The starting design is an antibody Fv set against a mostly helical patch of an ABM domain-containing protein from Actinomycetota. No binding was measured: every structure and effect described here comes from computational prediction.

Target sequence: MSKVYLFVAIDVKPGKREAFLEKIKVHGAHIRTEAGCESLEIFNDSQNENQVCVWEVWTNRALWDSHMTNAASAAWQKIAVEYVNGEKITVMNSI

Starting design: VH: EVQLVESGGGLVQPGGSLRLSCAASGFTVSSDAMNWVRQAPGKGLEWVSWILPYRGDTYYADSVKGRFTISRDNAKNSLSLQMNSLRDEDTAVYYCARDEVYFYNIAMAVWGQGTTVTVSS VL: DIQMTQSPSSVSASVGDRVTITCRASQGIGNNLAWYQQKPGKAPKFLIYAADKLHSGVPSRFSGSGSGTDFTLTISSLQPEDFATYYCLQAQKAPLTFGGGTKVEIK

Backbone model:
């Protein structure tokens, strides 16, 4: 089964950035402990302080699907309601 | 005061349809994950369906997939369960429940009192 | 799907007894386990989240433990109001699944 590579671009609500960064750091640390998470890195856009990005590598689609349906992901969606205007997930292939 | 009140239960023939409602007060129904859970007479609890707050993703138990639809009406602050192609085994008390988030965990913390659905063959 | 096997299915005990109820998950769920109490004709009552954290207002005689696949609920000194059916719930991932329940009866 092939790996899953994804890039997440998160548009954070104005005035919410500092609190959001603390929450996504904790969330990211938890995701790194999940089965199949091979890499997760969090970045902020150097030119747009309201954009936070995440790079993720998962062992296979089944493990990424398990992550997307788990309790931590559900808990994160509650946070997203309060902090995030939107996000775009780009699923990519390795070249 | 957080409160959930189910309604819409009743007697229905196999193959029929019912729509259950869950009126929420004390919170906004779209800001938390919501569940339907059922309990057949003399049996245990069975999770039926889940709707998540942010994207509105929905999930179903295999026993109800394709027949039941969970939804919410933000204007009425209510949760719904559309039940189609009902079977005898769908006879149960149906509860709605609100999740609470505890760091990385969730649990169904707030429950309604239930509404009874009887599917009579 | 994650199956939850709960045991025993029932237990008879006296006031003051220690009661232990177990749940086993068919695959690892970390600490994403909750416990519920249900009395006849009533909705379930939330007791414990994250395997071992008591919900506000739950008496300290209730405790939970475990992680991974094996979990326990303990009532350290059974009280008359504790006769009920107890359920575990895994909330690690959808579909969410309950254990089969344990009926605790007071002798």
């Amino acid at each position: 089964m092939s790996k899953v590579y994804l890039f997440v671009a998160i548009d954070v609500k104005p005035g919410k950035r500092e609190a959001f960064l603390e929450k996504i750091k904790v969330h990211g640390a938890h995701i790194r402990t999940e089965a199949g998470c091979e890499s997760l890195e969090i970045f902020n856009d150097s030119q747009n302080e309201n954009q936070v990005c995440v790079w993720e590598v998962w062992t296979n689609r089944a493990l990424w699907d398990s992550h997307m349906t788990n309790a931590a992901s559900a808990a994160w969606q509650k946070i997203a309601v309060e902090y995030v205007n939107g996000e775009k997930i780009t699923v990519m292939n390795s070249i | 005061e957080v409160q959930l009140v189910e309604s819409g239960g009743g007697l229905v023939q196999p193959g029929g349809s019912l729509r259950l409602s869950c009126a929420a007060s004390g919170f906004t129904v779209s800001s938390d994950a919501m569940n339907w859970v059922r309990q057949a007479p003399g049996k245990g609890l069975e999770w039926v369906s889940w709707i998540l707050p942010y994207r509105g993703d929905t999930y179903y138990a295999d026993s109800v997939k394709g027949r039941f639809t969970i939804s919410r009406d933000n204007a009425k602050n209510s949760l719904s369960l559309q039940m189609n192609s009902l079977r005898d085994e769908d006879t149960a008390v149906y509860y709605c429940a609100r999740d609470e988030v505890y760091f990385y965990n969730i649990a169904m913390a707030v429950w309604g009192q239930g509404t009874t659905v009887t599917v009579s063959s | 799907d994650i199956q939850m096997t709960q045991s025993p299915s029932s237990v008879s005990a006296s006031v003051g007894d220690r009661v232990t109820i177990t749940c086993r998950a068919s695959q690892g769920i970390g600490n994403n386990l909750a416990w519920y109490q249900q009395k006849p004709g009533k909705a379930p009552k939330f007791l414990i989240y994250a395997a071992d954290k008591l919900h506000s207002g739950v008496p300290s005689r209730f405790s939970g433990s475990g992680s991974g696949t094996d979990f326990t609920l303990t009532i350290s000194s059974l009280q008359p109001e504790d006769f009920a059916t107890y359920y575990c719930l895994q909330a690690q991932k959808a579909p969410l699944t309950f254990g089969g329940g344990t009926k605790v009866e007071i002798k």

Numbering is sequential along each chain. Binder residues are marked heavy or light, and unmarked residues belong to the target. The heavy chain surrounds the helical stretch from Ala74 to Val81, with salt bridges from heavy Asp32 to Lys78 and from heavy Arg55 to Glu87 on a neighbouring strand. CDR-H3 reaches Val26 and His30, while CDR-L3 pairs its backbone with that of Thr69 and Ala71.

The first mutant changes heavy Tyr104 to Val in CDR-H3. The tyrosine lies against Val26 and His30 and hydrogen-bonds to the Val26 backbone. The mutant ranks far better and becomes the best design so far. Valine rests on His30 and Ala72, which suggests that a compact nonpolar fit is worth more here than the hydrogen bond.

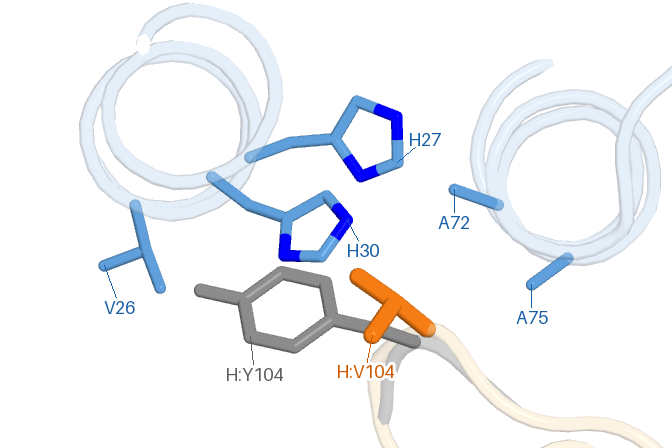
Heavy Tyr104 to Val near Val26, His30 and Ala72, with the old side chain gray, the new one orange and target residues blue. Each close-up shows one of several predicted models, with close polar atoms joined by dashes; the text follows the consensus of the predictions, so the two can differ.

Next, heavy Pro53 to Leu is paired with heavy Asn105 to Arg. The proline sits against Gln77, and the asparagine only grazes Ala75. This is a far poorer predicted binder. It cannot be placed on the target with confidence, so contacts offer no explanation and neither mutation can be singled out.

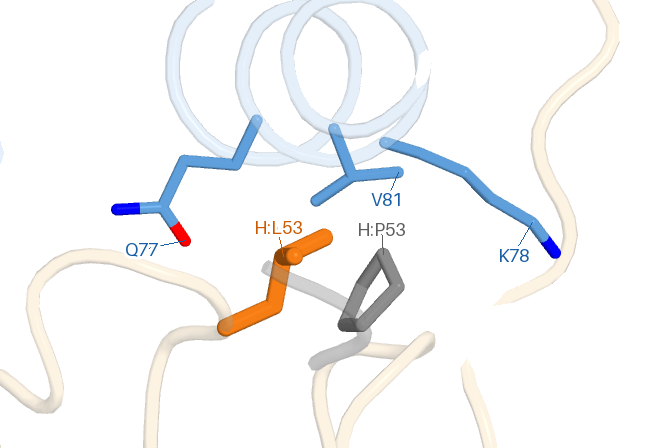
Heavy Pro53 to Leu, with Gln77, Lys78 and Val81.

Another mutant combines heavy Ser31 to Thr with heavy Pro53 to Ile. The serine's backbone hydrogen-bonds to Lys78, next to the proline's contact with Gln77. The pair is predicted to be severely damaging. Threonine keeps the bond, and isoleucine touches Gln77, Lys78 and Val81, but heavy Leu52 loses Ala74 and heavy Tyr54 loses Ala80 and Val81. Proline's constrained backbone may be what positions these CDR-H2 neighbours, although the threonine could also contribute.

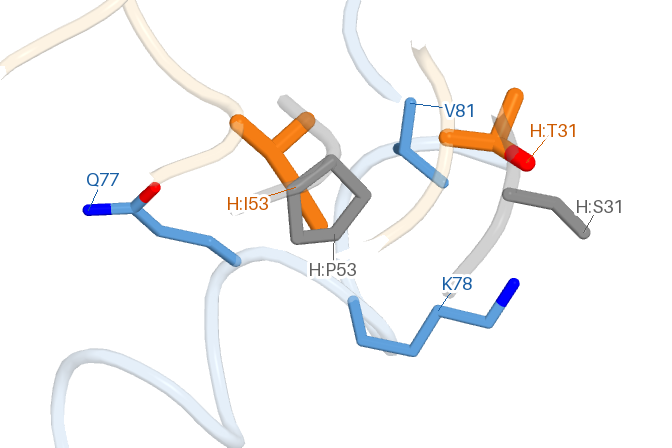
Heavy Pro53 to Ile and heavy Ser31 to Thr beside Gln77, Lys78 and Val81.

Heavy Leu52 to Phe and heavy Phe103 to Leu add a ring to one loop and remove one from another. The original leucine touches Ala74 and Gln77, and the original phenylalanine touches Val26 and His27. The mutant ranks worse. Both replacements keep those partners, and the new ring adds Ser73, yet heavy Tyr54 slips off Val84 and heavy Val104 off Ala72. These losses may outweigh the gains.

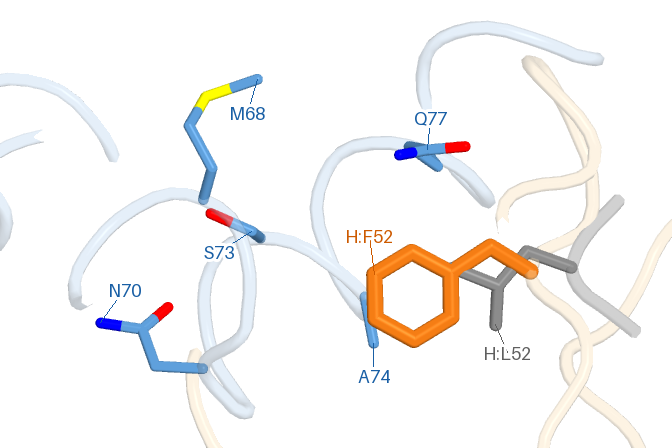
Heavy Leu52 to Phe near Ser73, Ala74 and Gln77.

Heavy Ser31 to Tyr, together with heavy Phe103 to Ser, alters the residue bonded to Lys78 and the ring covering Val26 and His27. A poorer predicted binder results. Tyrosine retains the backbone bond and reaches Val81, but the new serine scarcely meets Val26 and Ala75. Reduced nonpolar cover is a plausible cost, though the pairing leaves this unproven.

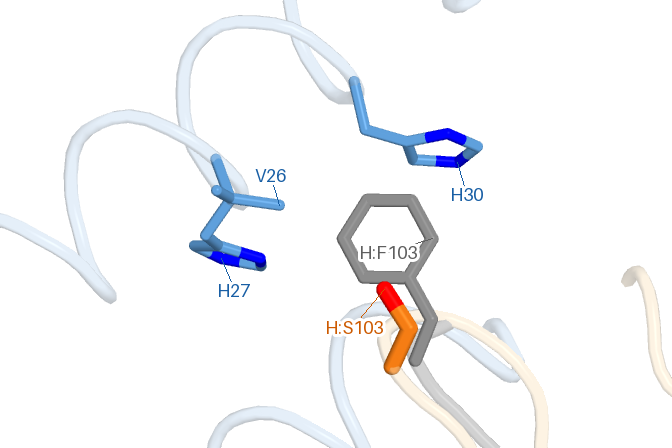
Heavy Phe103 to Ser, with Val26, His27 and His30.

Changing heavy Val104 to Leu adds one carbon to the side chain resting on His30 and Ala72. This mutant ranks far worse. Leucine touches the same residues, but heavy Leu52 loses Ala74 and heavy Arg55 loses its backbone bond to Gln77. The longer, differently branched side chain may shift how the whole Fv sits.

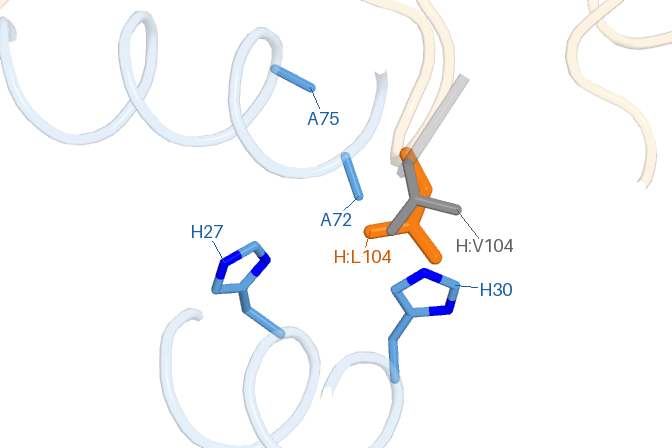
Heavy Val104 to Leu among His27, His30, Ala72 and Ala75.

Heavy Arg55 to Gly and heavy Tyr59 to Ser both shrink CDR-H2 residues. The arginine bridges to Glu87 and bonds to Gln77 through its backbone, while the tyrosine just brushes Thr69. Together the mutations are predicted to be highly damaging, and no reliable bound arrangement emerges. Losing the salt bridge and loosening the loop with glycine are possible causes, but the serine's share is unknown.

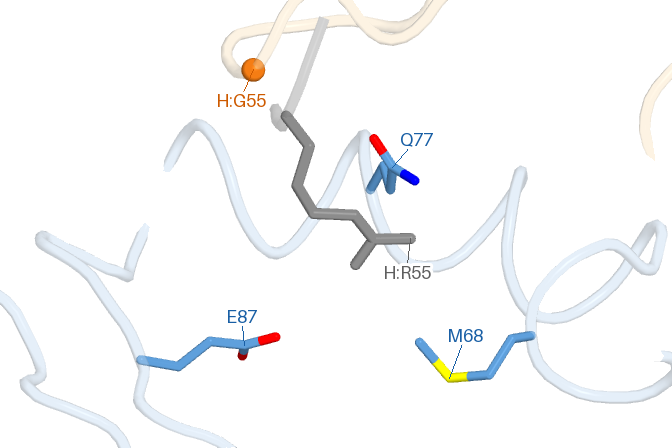
Heavy Arg55 to Gly, overlaid on the earlier design's pose, with Met68, Gln77 and Glu87.

In CDR-H1, heavy Ala33 to Ile replaces a residue that has no consistent contact with the target. The mutation is predicted to be advantageous and is carried forward with heavy Val104. Isoleucine reaches Ala74, probably filling space beside that small side chain. Elsewhere, heavy Asp57 gains a hydrogen bond to Gln77 and light Lys93 gains one to Ser66.

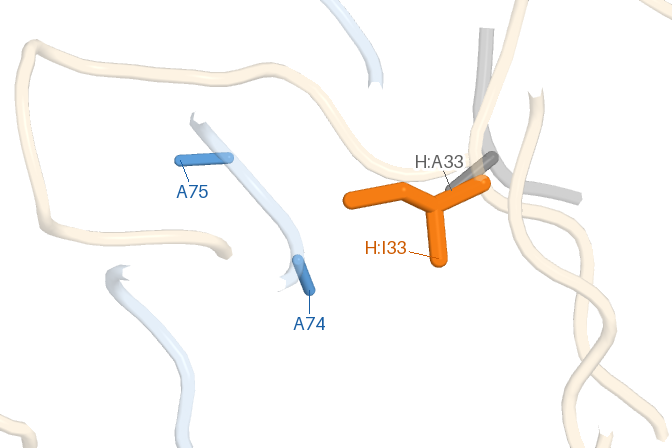
Heavy Ala33 to Ile beside Ala74 and Ala75.

On this background, heavy Val104 to Tyr restores the starting residue where valine meets His30 and Ala72. The mutant ranks worse, so valine stays. Tyrosine keeps both contacts and recovers its bond to the Val26 backbone, which again seems too little to pay for accommodating the ring.

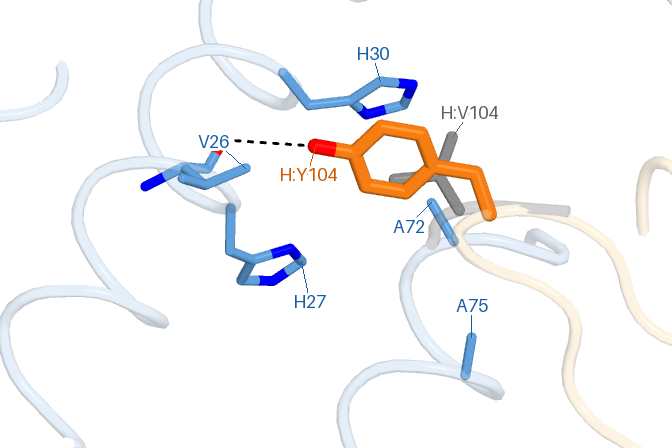
Heavy Val104 to Tyr near Val26, His30 and Ala72.

The next mutant carries light Asn32 to Ile and light Ala94 to Tyr. The asparagine skims Ala71, and the alanine pairs backbone to backbone with Thr69. It is a poorer predicted binder than the best design so far. Isoleucine settles on Ala71 and tyrosine keeps the backbone bond, but light Lys93 loses Asn70 and heavy Pro53 loses Val81. Added bulk at either position may disturb the seating.

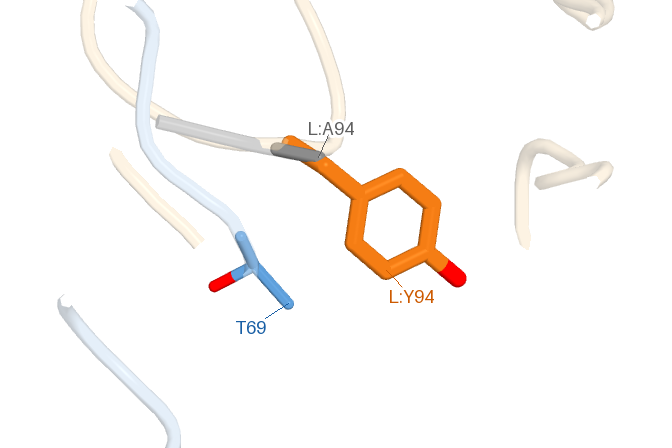
Light Ala94 to Tyr beside Thr69.

Heavy Pro53 to Phe, made alone, replaces a residue that now touches Gln77, Lys78 and Val81. The predicted damage is large. Phenylalanine keeps only Val81, and the backbone bonds from heavy Ser31 to Lys78 and from heavy Arg55 to Gln77 disappear. As with the leucine and isoleucine mutants, the site appears to favor proline's small size, its rigidity, or both.

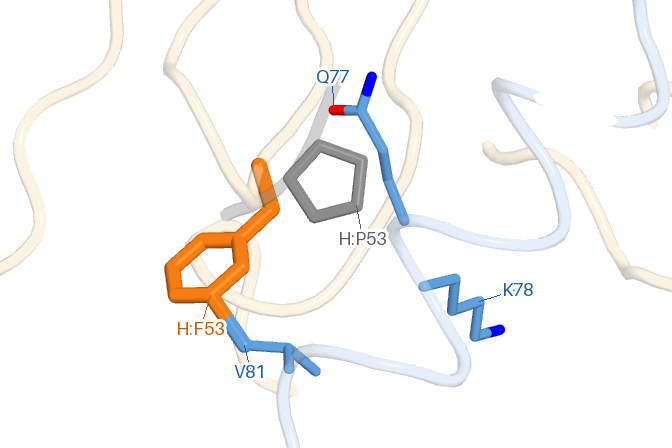
Heavy Pro53 to Phe, with Gln77, Lys78 and Val81.

Heavy Tyr54 to Arg comes with heavy Gly56 to Asn. The tyrosine spans Gln77, Ala80, Val81 and Val84 and bonds to the Glu87 backbone, whereas the glycine hardly reaches Gln77. The pair is predicted to be tolerated, ranking about the same, and is not kept. Arginine bonds to Gln77, lies along Ala80 and Val81, and bridges to Glu87, while asparagine finds no steady partner. Heavy Arg55 and heavy Asp57 lose their bonds to Gln77, perhaps cancelling the gain.

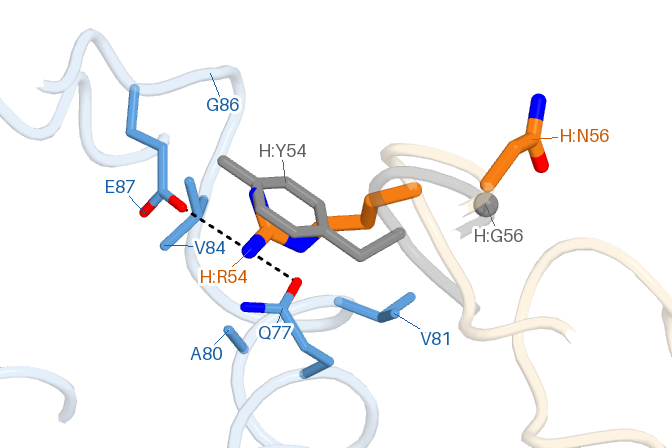
Heavy Tyr54 to Arg and heavy Gly56 to Asn near Gln77, Ala80, Val81 and Glu87.

Light Ala94 to Thr puts a branched side chain on the residue whose backbone pairs with Thr69. The mutant ranks worse. That bond gives way to a glancing contact, and light Lys93 loses its bond to Ser66. Alanine may let this loop lie against the target more easily than larger residues do.

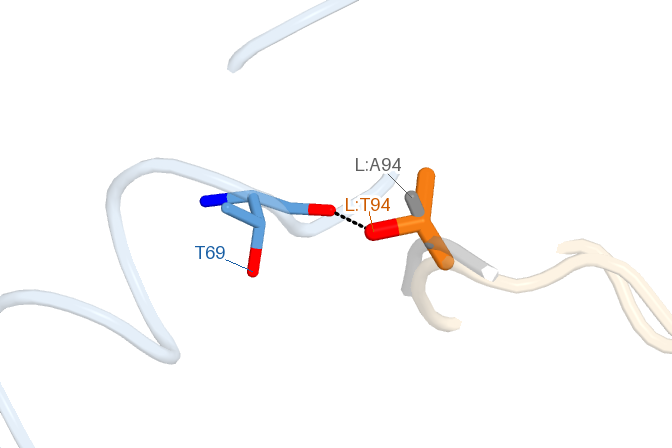
Light Ala94 to Thr beside Thr69.

Heavy Tyr54 to Leu is combined with light Gln92 to Tyr. The old tyrosine covers the patch around Val81, Val84 and Glu87, and the glutamine's backbone pairs with that of Ala71. This is a better predicted binder, and both mutations are kept. Leucine covers much the same patch, giving up Ala80 and the bond to Glu87 but bonding to Gln77 through its backbone. Light Tyr92 preserves the Ala71 pairing, and heavy Val101 gains Ile79. Leucine plausibly suits the two target valines, but either mutation could be responsible.

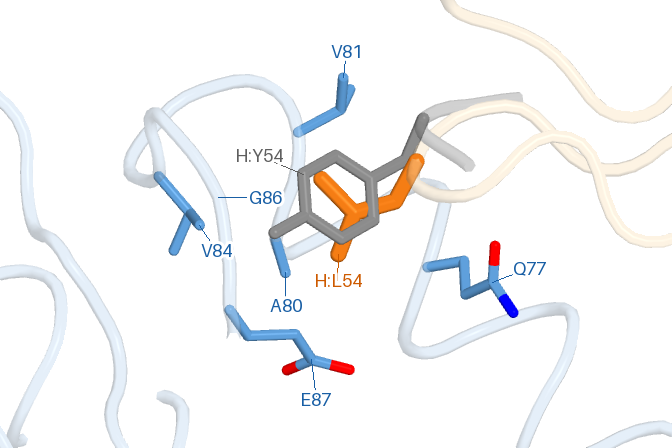
Heavy Tyr54 to Leu among Gln77, Val81, Val84 and Glu87.

Heavy Asp57 to Tyr and heavy Val104 to Ser replace, respectively, a hydrogen-bond partner of Gln77 and the side chain against His30 and Ala72. The combination is predicted to be damaging. Tyrosine trades the bond for contact with Met68, serine keeps only Ala72, and heavy Phe103 leaves Val26. Either the missing bond or the thinner nonpolar packing could explain the decline.

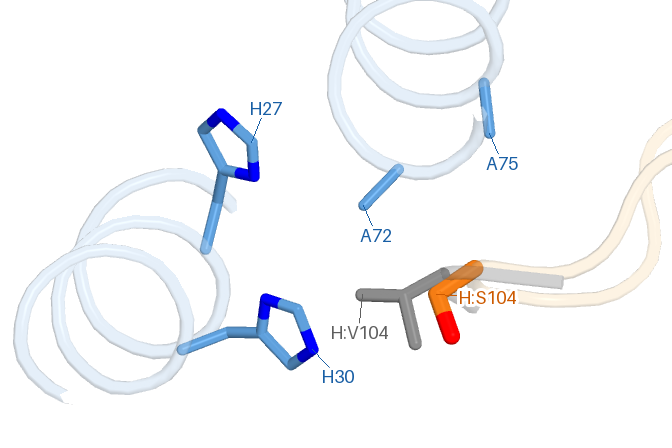
Heavy Val104 to Ser near His27, His30, Ala72 and Ala75.

The best design overall carries heavy Ala33 to Ile, heavy Tyr54 to Leu, heavy Tyr104 to Val and light Gln92 to Tyr. It ranks far better than the start, and its interface is predicted with confidence.

Final design: VH: EVQLVESGGGLVQPGGSLRLSCAASGFTVSSDIMNWVRQAPGKGLEWVSWILPLRGDTYYADSVKGRFTISRDNAKNSLSLQMNSLRDEDTAVYYCARDEVYFVNIAMAVWGQGTTVTVSS VL: DIQMTQSPSSVSASVGDRVTITCRASQGIGNNLAWYQQKPGKAPKFLIYAADKLHSGVPSRFSGSGSGTDFTLTISSLQPEDFATYYCLQAYKAPLTFGGGTKVEIK

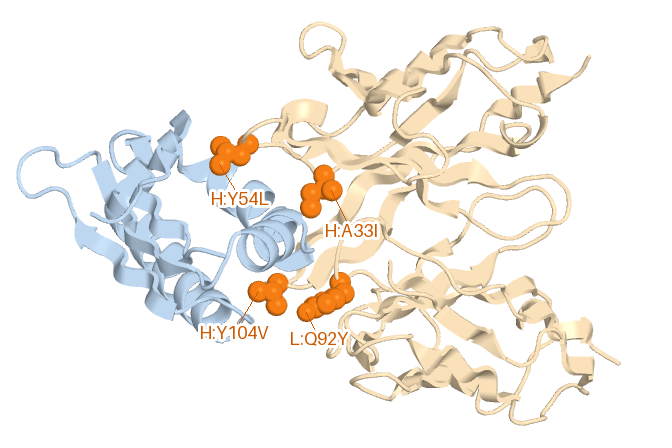
The final complex, with the target pale blue, the binder pale orange and side chains that differ from the start as orange spheres.

Against this target, the predictions favor closely fitted aliphatic side chains: valine at heavy 104 against His30 and Ala72, and isoleucine at heavy 33 against Ala74. Leucine at heavy 54 and tyrosine at light 92 are supported only as a pair. Around these, the predictions favor keeping heavy Pro53 against Gln77 and Lys78, and light Ala94 where CDR-L3 meets the target backbone. The modelled interface also retains heavy Asp32 opposite Lys78, heavy Arg55 opposite Glu87, and the nonpolar heavy Leu52 and heavy Phe103, though none is tested alone. The substitutions to avoid are larger residues at heavy 53, heavy 104 and light 94, which can keep local contacts while unsettling the fit elsewhere.